The target is a polyketide biosynthesis acyl carrier protein from Actinomycetes.

Target sequence: MNQVEQAVRAAIVEILPDLPAAEITRDKSLRDLGADSVDRVEIISLLLHRLERAEPISNFAHIPDIGALIEHLSRGNS

Starting nanobody: QVQLQESGGGLVQAGGSLRLSCAASGNTSGISASGWYRQAPGKERELVAGITGIGIIVYADSVKGRFTISRDNAKNTVYLQMNSLKPEDTAVYYCAVRVRYYGGGSTTKRYWGQGTQVTVSS

The predicted pose of the binder on its target:
């Protein structure tokens, strides 16, 4: 489990604290986990800040699930 | 620890306008995101409009161009201007905020208002 995956899981739990951690699987989207549009921007903003990335939030609009989110954030620095 | 007071709902004819207000009181310093949600009978609560912690505004597709969310930080109040109202906008509208807490790790909690009824007659 790399640091990016750990950061993604932590950000999701922080914004959705009632979500059991076991529900966070790579094949699910943030929407599947109950995140509305505000929650999703909040989660992405936390990740960009914590991983020190300077890319627009719009880059995340086409990411279909948590696995793809982890892969995106694991490639290249901003 | 945060209390939300909604106002501005009511009965209005299709094509009309209403402005909802949500005043926050209590320990408001931790509020990061604010939003308006609605729940029609027999349906799940849905986000209508929100302002994120970094100031990004989002709208449901069904209300874009008709509704405007705004915030007055001096009054700790969030507004929803609803124009060109349609019967399908009929619902109970809820204000919600997310409050960030630091203690033993960073976490958040969502607080809800009591709801205000909006009824749009045809």
């Amino acid at each position: 489990m790399n640091q990016v995956e750990q950061a993604v899981r932590a950000a999701i739990v922080e914004i959705l604290p009632d979500l059991p951690a076991a529900e966070i699987t790579r094949d699910k989207s943030l929407r599947d986990l109950g995140a509305d549009s505000v929650d999703r921007v909040e989660i992405i903003s936390l990740l960009l800040h914590r991983l020190e990335r300077a890319e627009p939030i719009s880059n995340f609009a086409h990411i279909p699930d948590i696995g793809a989110l982890i892969e995106h954030l694991s490639r290249g620095n901003s | 620890q945060v209390q939300l007071q909604e106002s501005g709902g009511g009965l209005v004819q299709a094509g009309g306008s209403l402005r909802l207000s949500c005043a926050a009181s209590g320990n408001t310093s931790g509020i990061s995101a604010s939003g308006w949600y609605r729940q029609a009978p027999g349906k799940e609560r849905e986000l209508v409009a929100g302002i994120t912690g970094i100031g990004i505004i989002v709208y449901a597709d069904s209300v874009k161009g008709r509704f405007t969310i705004s915030r007055d930080n001096a009054k700790n109040t969030v507004y929803l201007q609803m124009n060109s109202l349609k019967p399908e906008d009929t619902a109970v509208y809820y204000c919600a905020v997310r409050v960030r807490y630091y203690g033993g790790g960073s976490t958040t909690k969502r607080y809800w208002g009591q709801g205000t009824q909006v009824t749009v007659s045809s």

All structures and effects of sequence changes here come from a model's predictions, not from measurements.

In the starting nanobody, the first parent, what does the CDR3 change R110Y do?

Prediction: Computed binding goes down sharply. R110 forms salt bridges with target D36 and D39, and with tyrosine the model cannot place the binder reliably. This acidic patch probably needs a positive partner. The parent stays.

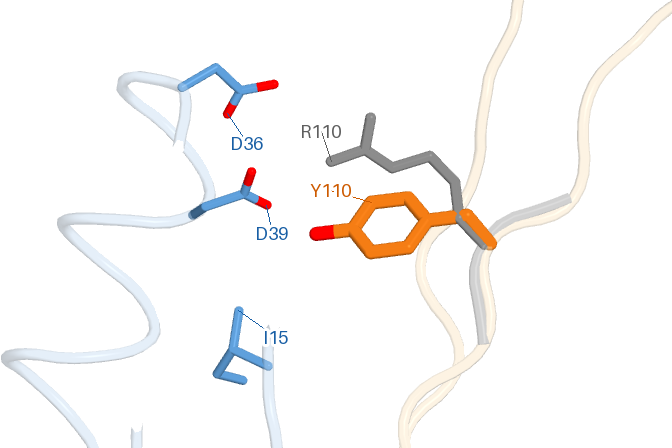
R110Y is overlaid on the parent's pose, with the old side chain gray, the new one orange, and target I15, D36 and D39 blue. Only one of the repeated predictions is pictured each time, with dashes for its possible hydrogen bonds; a bond that most other predictions lack is treated as absent in the text.

How does a design with T108I+R110S, both in CDR3, fare?

Prediction: It is predicted to bind far worse and is dropped. In the parent, T108 hydrogen-bonds to the backbone of target E14, while the new design has no dependable pose. Losing the charge of R110 is a plausible cause, though the two changes are not separated here.

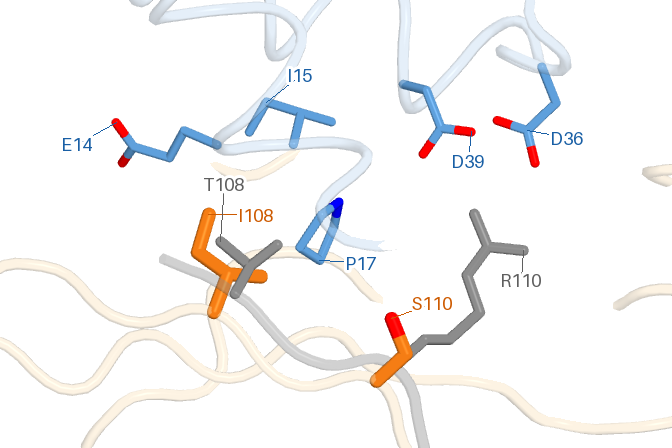
T108I+R110S is superimposed on the parent's pose near target E14, D36 and D39.

What happens with R98F, also in CDR3?

Prediction: The change is predicted to be helpful. R98 touches target I15, hydrogen-bonds to its backbone and pairs with D39. F98 gives up the polar links and lies against target I15, V38 and E42, suggesting that this spot suits a nonpolar ring. Elsewhere, binder S32 gains a hydrogen bond to target E42, binder I54 shifts from target S45 to V41 and I57, and binder R100 loses its salt bridge to target E14. This design becomes the parent.

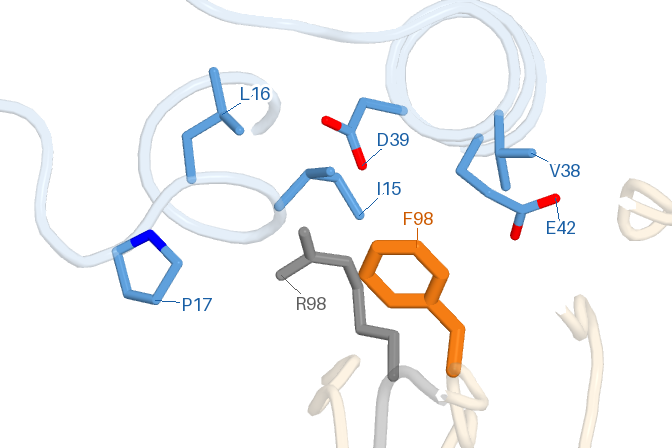
R98F is shown with target I15, V38, D39 and E42.

What is the effect of adding R100W+T108I in CDR3?

Prediction: Computed binding goes up. R100, by now salt-bridged to target E42, gives way to a tryptophan that hydrogen-bonds to E42 and covers S45, L46 and H49 along the target helix. I108 keeps the threonine's backbone hydrogen bond to target E14 and its packing against E14 and I15, and also reaches E42. Broader nonpolar contact may explain the gain, but neither change can be credited alone. Both are carried forward.

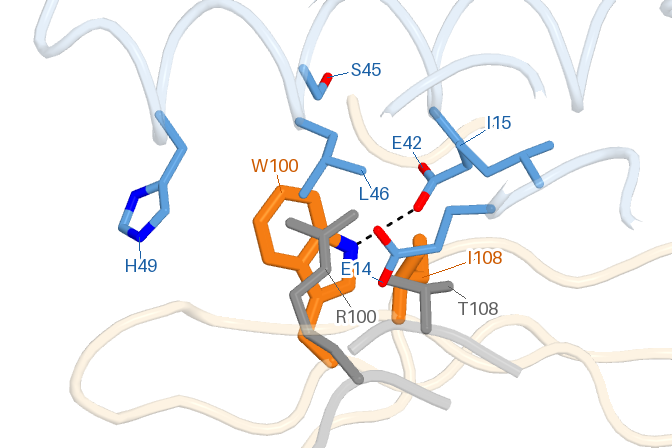
R100W+T108I appears beside target E14, I15, E42, S45, L46 and H49.

How does F98N in CDR3 compare with this parent?

Prediction: It is predicted to be very damaging. Asparagine hydrogen-bonds to target E42 but lacks the ring's packing against I15, V38 and E42. Binder R110 also loses its hydrogen bond to the backbone of target I15. A small polar group apparently cannot replace the ring, and F98 is kept.

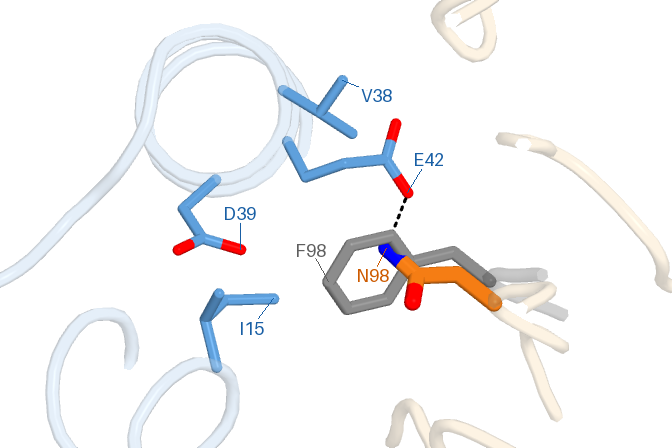
F98N is drawn among target I15, V38, D39 and E42.

What follows from S32R+G50F, in CDR1 and CDR2?

Prediction: This design is predicted to bind much worse, and no reliable complex emerges. In the parent, S32 hydrogen-bonds to target E42, and G50 only grazes target V38. Both replacements are much larger, so crowding is possible, but either could be responsible. Neither is kept.

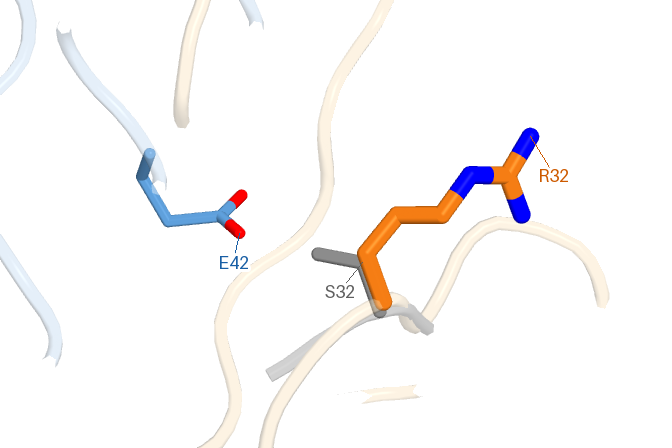
S32R is overlaid on the parent's pose next to target E42.

What does the CDR3 pair G105Y+I108N do?

Prediction: Computed binding goes down steeply. G105 hardly meets target R50, and Y105 finds no consistent partner. N108 hydrogen-bonds to target E14 and touches I15, but lacks the isoleucine's packing against E14 and E42. Binder W100 and S106 both lose contact with target H49, and S106 lets go of target R50, so the pair may unsettle the loop. The parent stays.

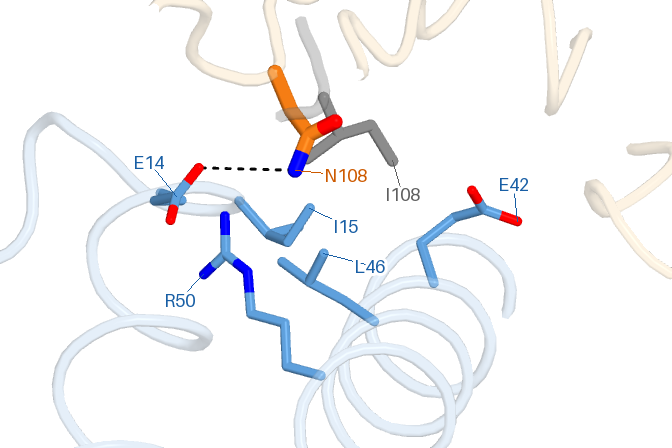
I108N is shown with target E14, I15, E42 and L46.

How does R110M in CDR3 affect the design?

Prediction: The change is predicted to be very harmful, leaving the binder's placement uncertain. Here R110 pairs with target D39 and hydrogen-bonds to the backbone of target I15. Methionine is long and flexible but, like tyrosine and serine, uncharged, which points to the arginine's charged tip as the important feature. R110 remains.

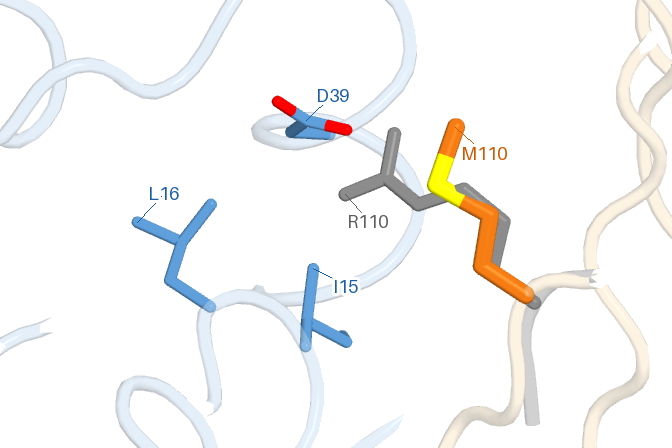
R110M is laid onto the parent's pose near target I15, L16 and D39.

What happens with G50I in CDR2?

Prediction: The design is predicted to bind far worse and is set aside. Glycine only brushes target V38, and the isoleucine version gives no trustworthy pose to inspect. Having no side chain here may be what lets the target approach closely.

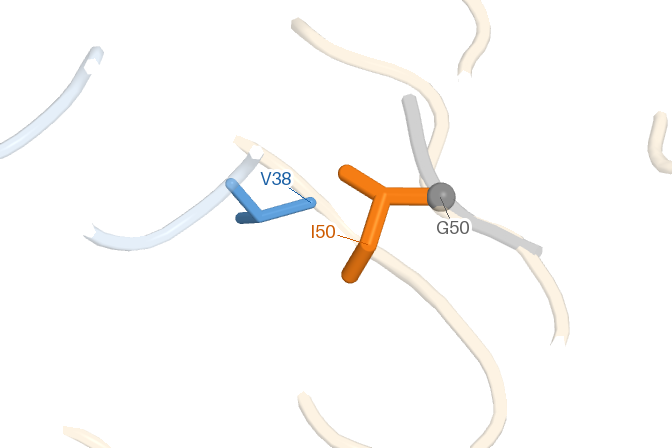
G50I is superimposed on the parent's pose beside target V38.

What is the result of T52I, also in CDR2?

Prediction: Computed binding goes down. Threonine and isoleucine both rest against target V38 and V41, but neighboring binder I54 loses its contact with V41. The extra bulk may nudge the loop, although the contacts explain little more. T52 is retained.

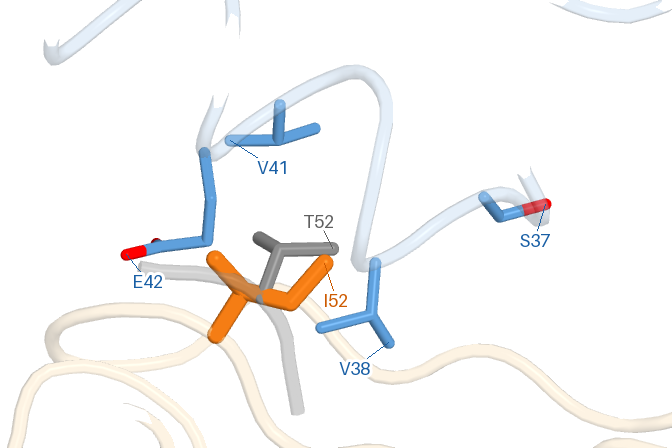
T52I appears with target S37, V38, V41 and E42.

How does S32P+I54N, in CDR1 and CDR2, fare?

Prediction: The pair is predicted to be harmful. Proline lacks the serine's hydroxyl and loses the hydrogen bond to target E42. N54 still touches target I57 but no longer V41. Either loss could matter, and new packing between framework Y37 and target D36 apparently does not compensate. The parent stays.

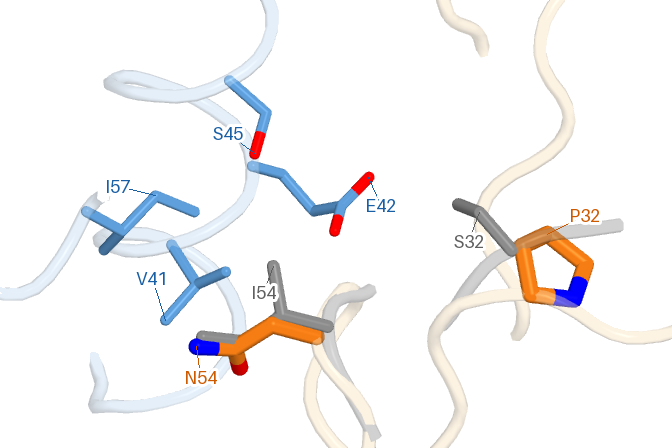
S32P+I54N is drawn near target V41, E42 and I57.

What does S106G do in CDR3?

Prediction: It is predicted to be tolerated, with computed binding about the same. The serine's hydrogen bond to target H49 disappears, while the backbone bond to target R50 survives. The backbone of binder G105 now bonds to H49, perhaps making up the difference. With no clear gain, the parent is unchanged.

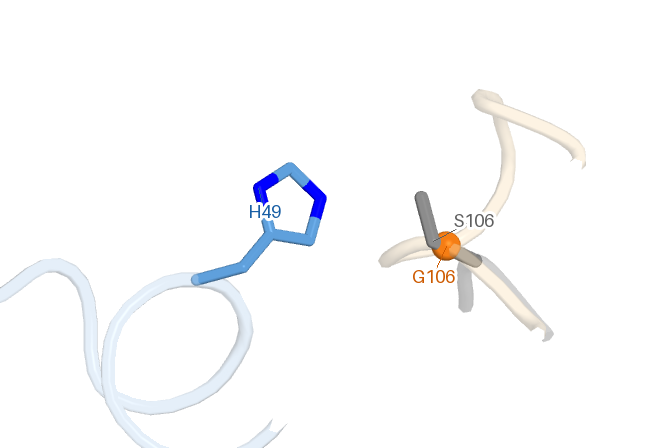
S106G is shown beside target H49.

What is the effect of G50N+G53R in CDR2?

Prediction: Computed binding goes down a long way, and the model settles on no convincing arrangement. In the parent, G50 sits at the edge of target V38, and the backbone of G53 hydrogen-bonds to target E42. Side chains at either glycine could obstruct this close approach, even though arginine complements the charge of E42. Both glycines stay.

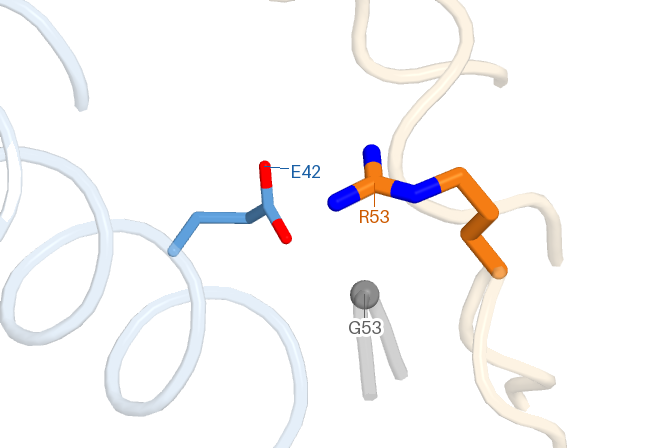
G53R is overlaid on the parent's pose near target E42.

How does S106V in CDR3 compare with the parent?

Prediction: This change is predicted to be advantageous. Valine gives up the hydrogen bond to target H49, keeps the backbone bond to target R50, and packs against both residues. Since glycine is tolerated too, the hydroxyl seems dispensable, and the gain probably comes from added packing. Binder A33 loses its contact with target E42. This design becomes the parent.

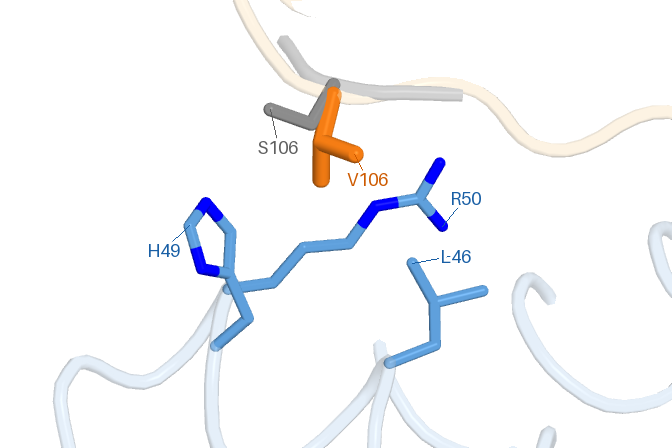
S106V appears with target L46, H49 and R50.

What follows from G50K in CDR2?

Prediction: The design is predicted to bind much worse and is discarded. Glycine's faint contact with target V38 gives way to an uncertain pose, despite the acidic target residues nearby. Aromatic, aliphatic, polar and charged replacements have all fared badly, alone or in pairs, which suggests a lack of room.

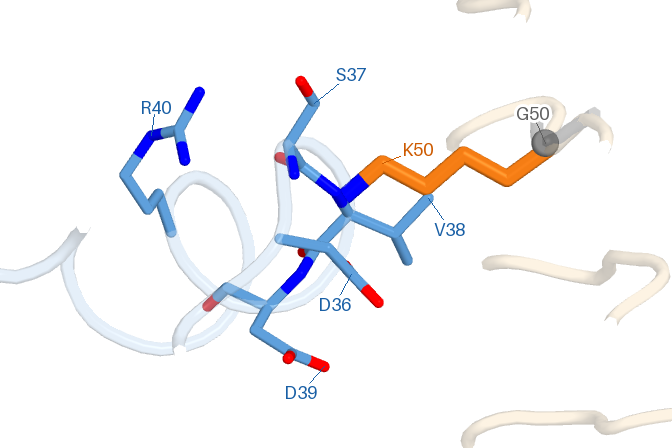
G50K is laid onto the parent's pose by target D36, V38 and D39.

What happens with I108H in CDR3?

Prediction: It is predicted to be strongly damaging. Histidine keeps the backbone bond to target E14 and the contact with I15, and adds packing against E14 and E42 and a hydrogen bond to E42. However, it loses the isoleucine's contact with target L46, and binder F98 parts from target I15. A polar ring may disturb this nonpolar cluster. I108 stays.

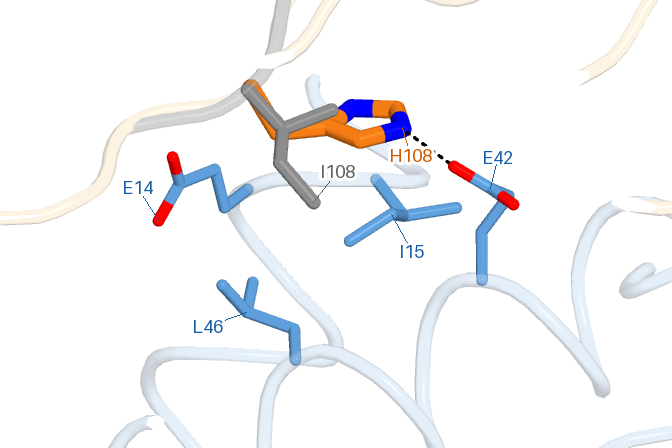
I108H is drawn among target E14, I15, E42 and L46.

What does F98Y in CDR3 do?

Prediction: Computed binding goes down. Tyrosine preserves the ring's contacts with target I15, V38 and E42 and adds a hydrogen bond to D39, so the contacts do not explain the decline. Burying a hydroxyl may cost more than its bond returns. F98 is kept.

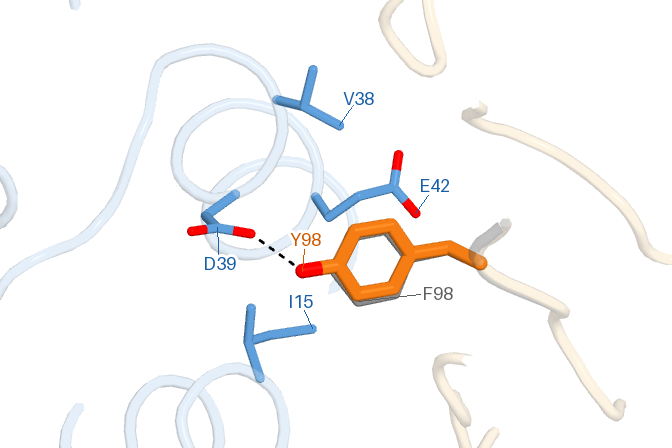
F98Y is shown with target I15, V38, D39 and E42.

The best design carries R98F+R100W+S106V+T108I and is predicted to bind far better than the starting nanobody.

Final sequence: QVQLQESGGGLVQAGGSLRLSCAASGNTSGISASGWYRQAPGKERELVAGITGIGIIVYADSVKGRFTISRDNAKNTVYLQMNSLKPEDTAVYYCAVFVWYYGGGVTIKRYWGQGTQVTVSS

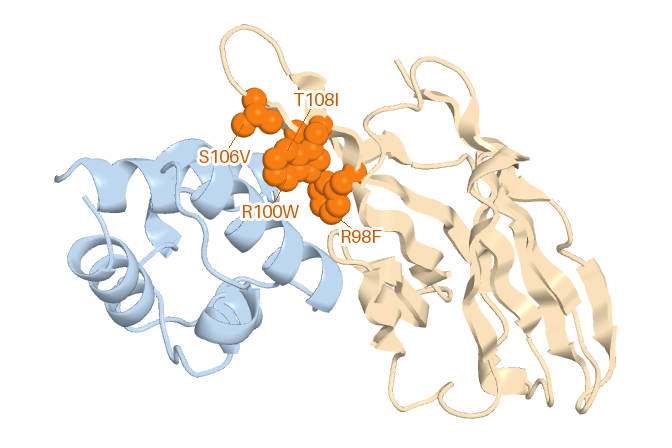
The whole final complex shows the target in pale blue and the binder in pale orange, with the side chains of R98F+R100W+S106V+T108I as orange spheres.

For this target, the predictions favor a CDR3 that combines one charged anchor with broad nonpolar packing. Binder R110 supplies the charge opposite target D39. F98 sets a plain aromatic ring against target I15 and V38, and I108 puts an aliphatic side chain against target I15 and L46. W100, introduced together with I108, spans target S45, L46 and H49 while bonding to E42, and V106 adds a small nonpolar contact with target H49 and R50.

Outside CDR3, the predictions favor keeping binder S32 as a hydrogen-bond partner for target E42, T52 and I54 against target V41, and glycine at binder position 50. They argue against removing the charge at binder position 110, adding bulk at 50 or 52, and placing polar side chains at 98 or 108, even when these offer a new hydrogen bond.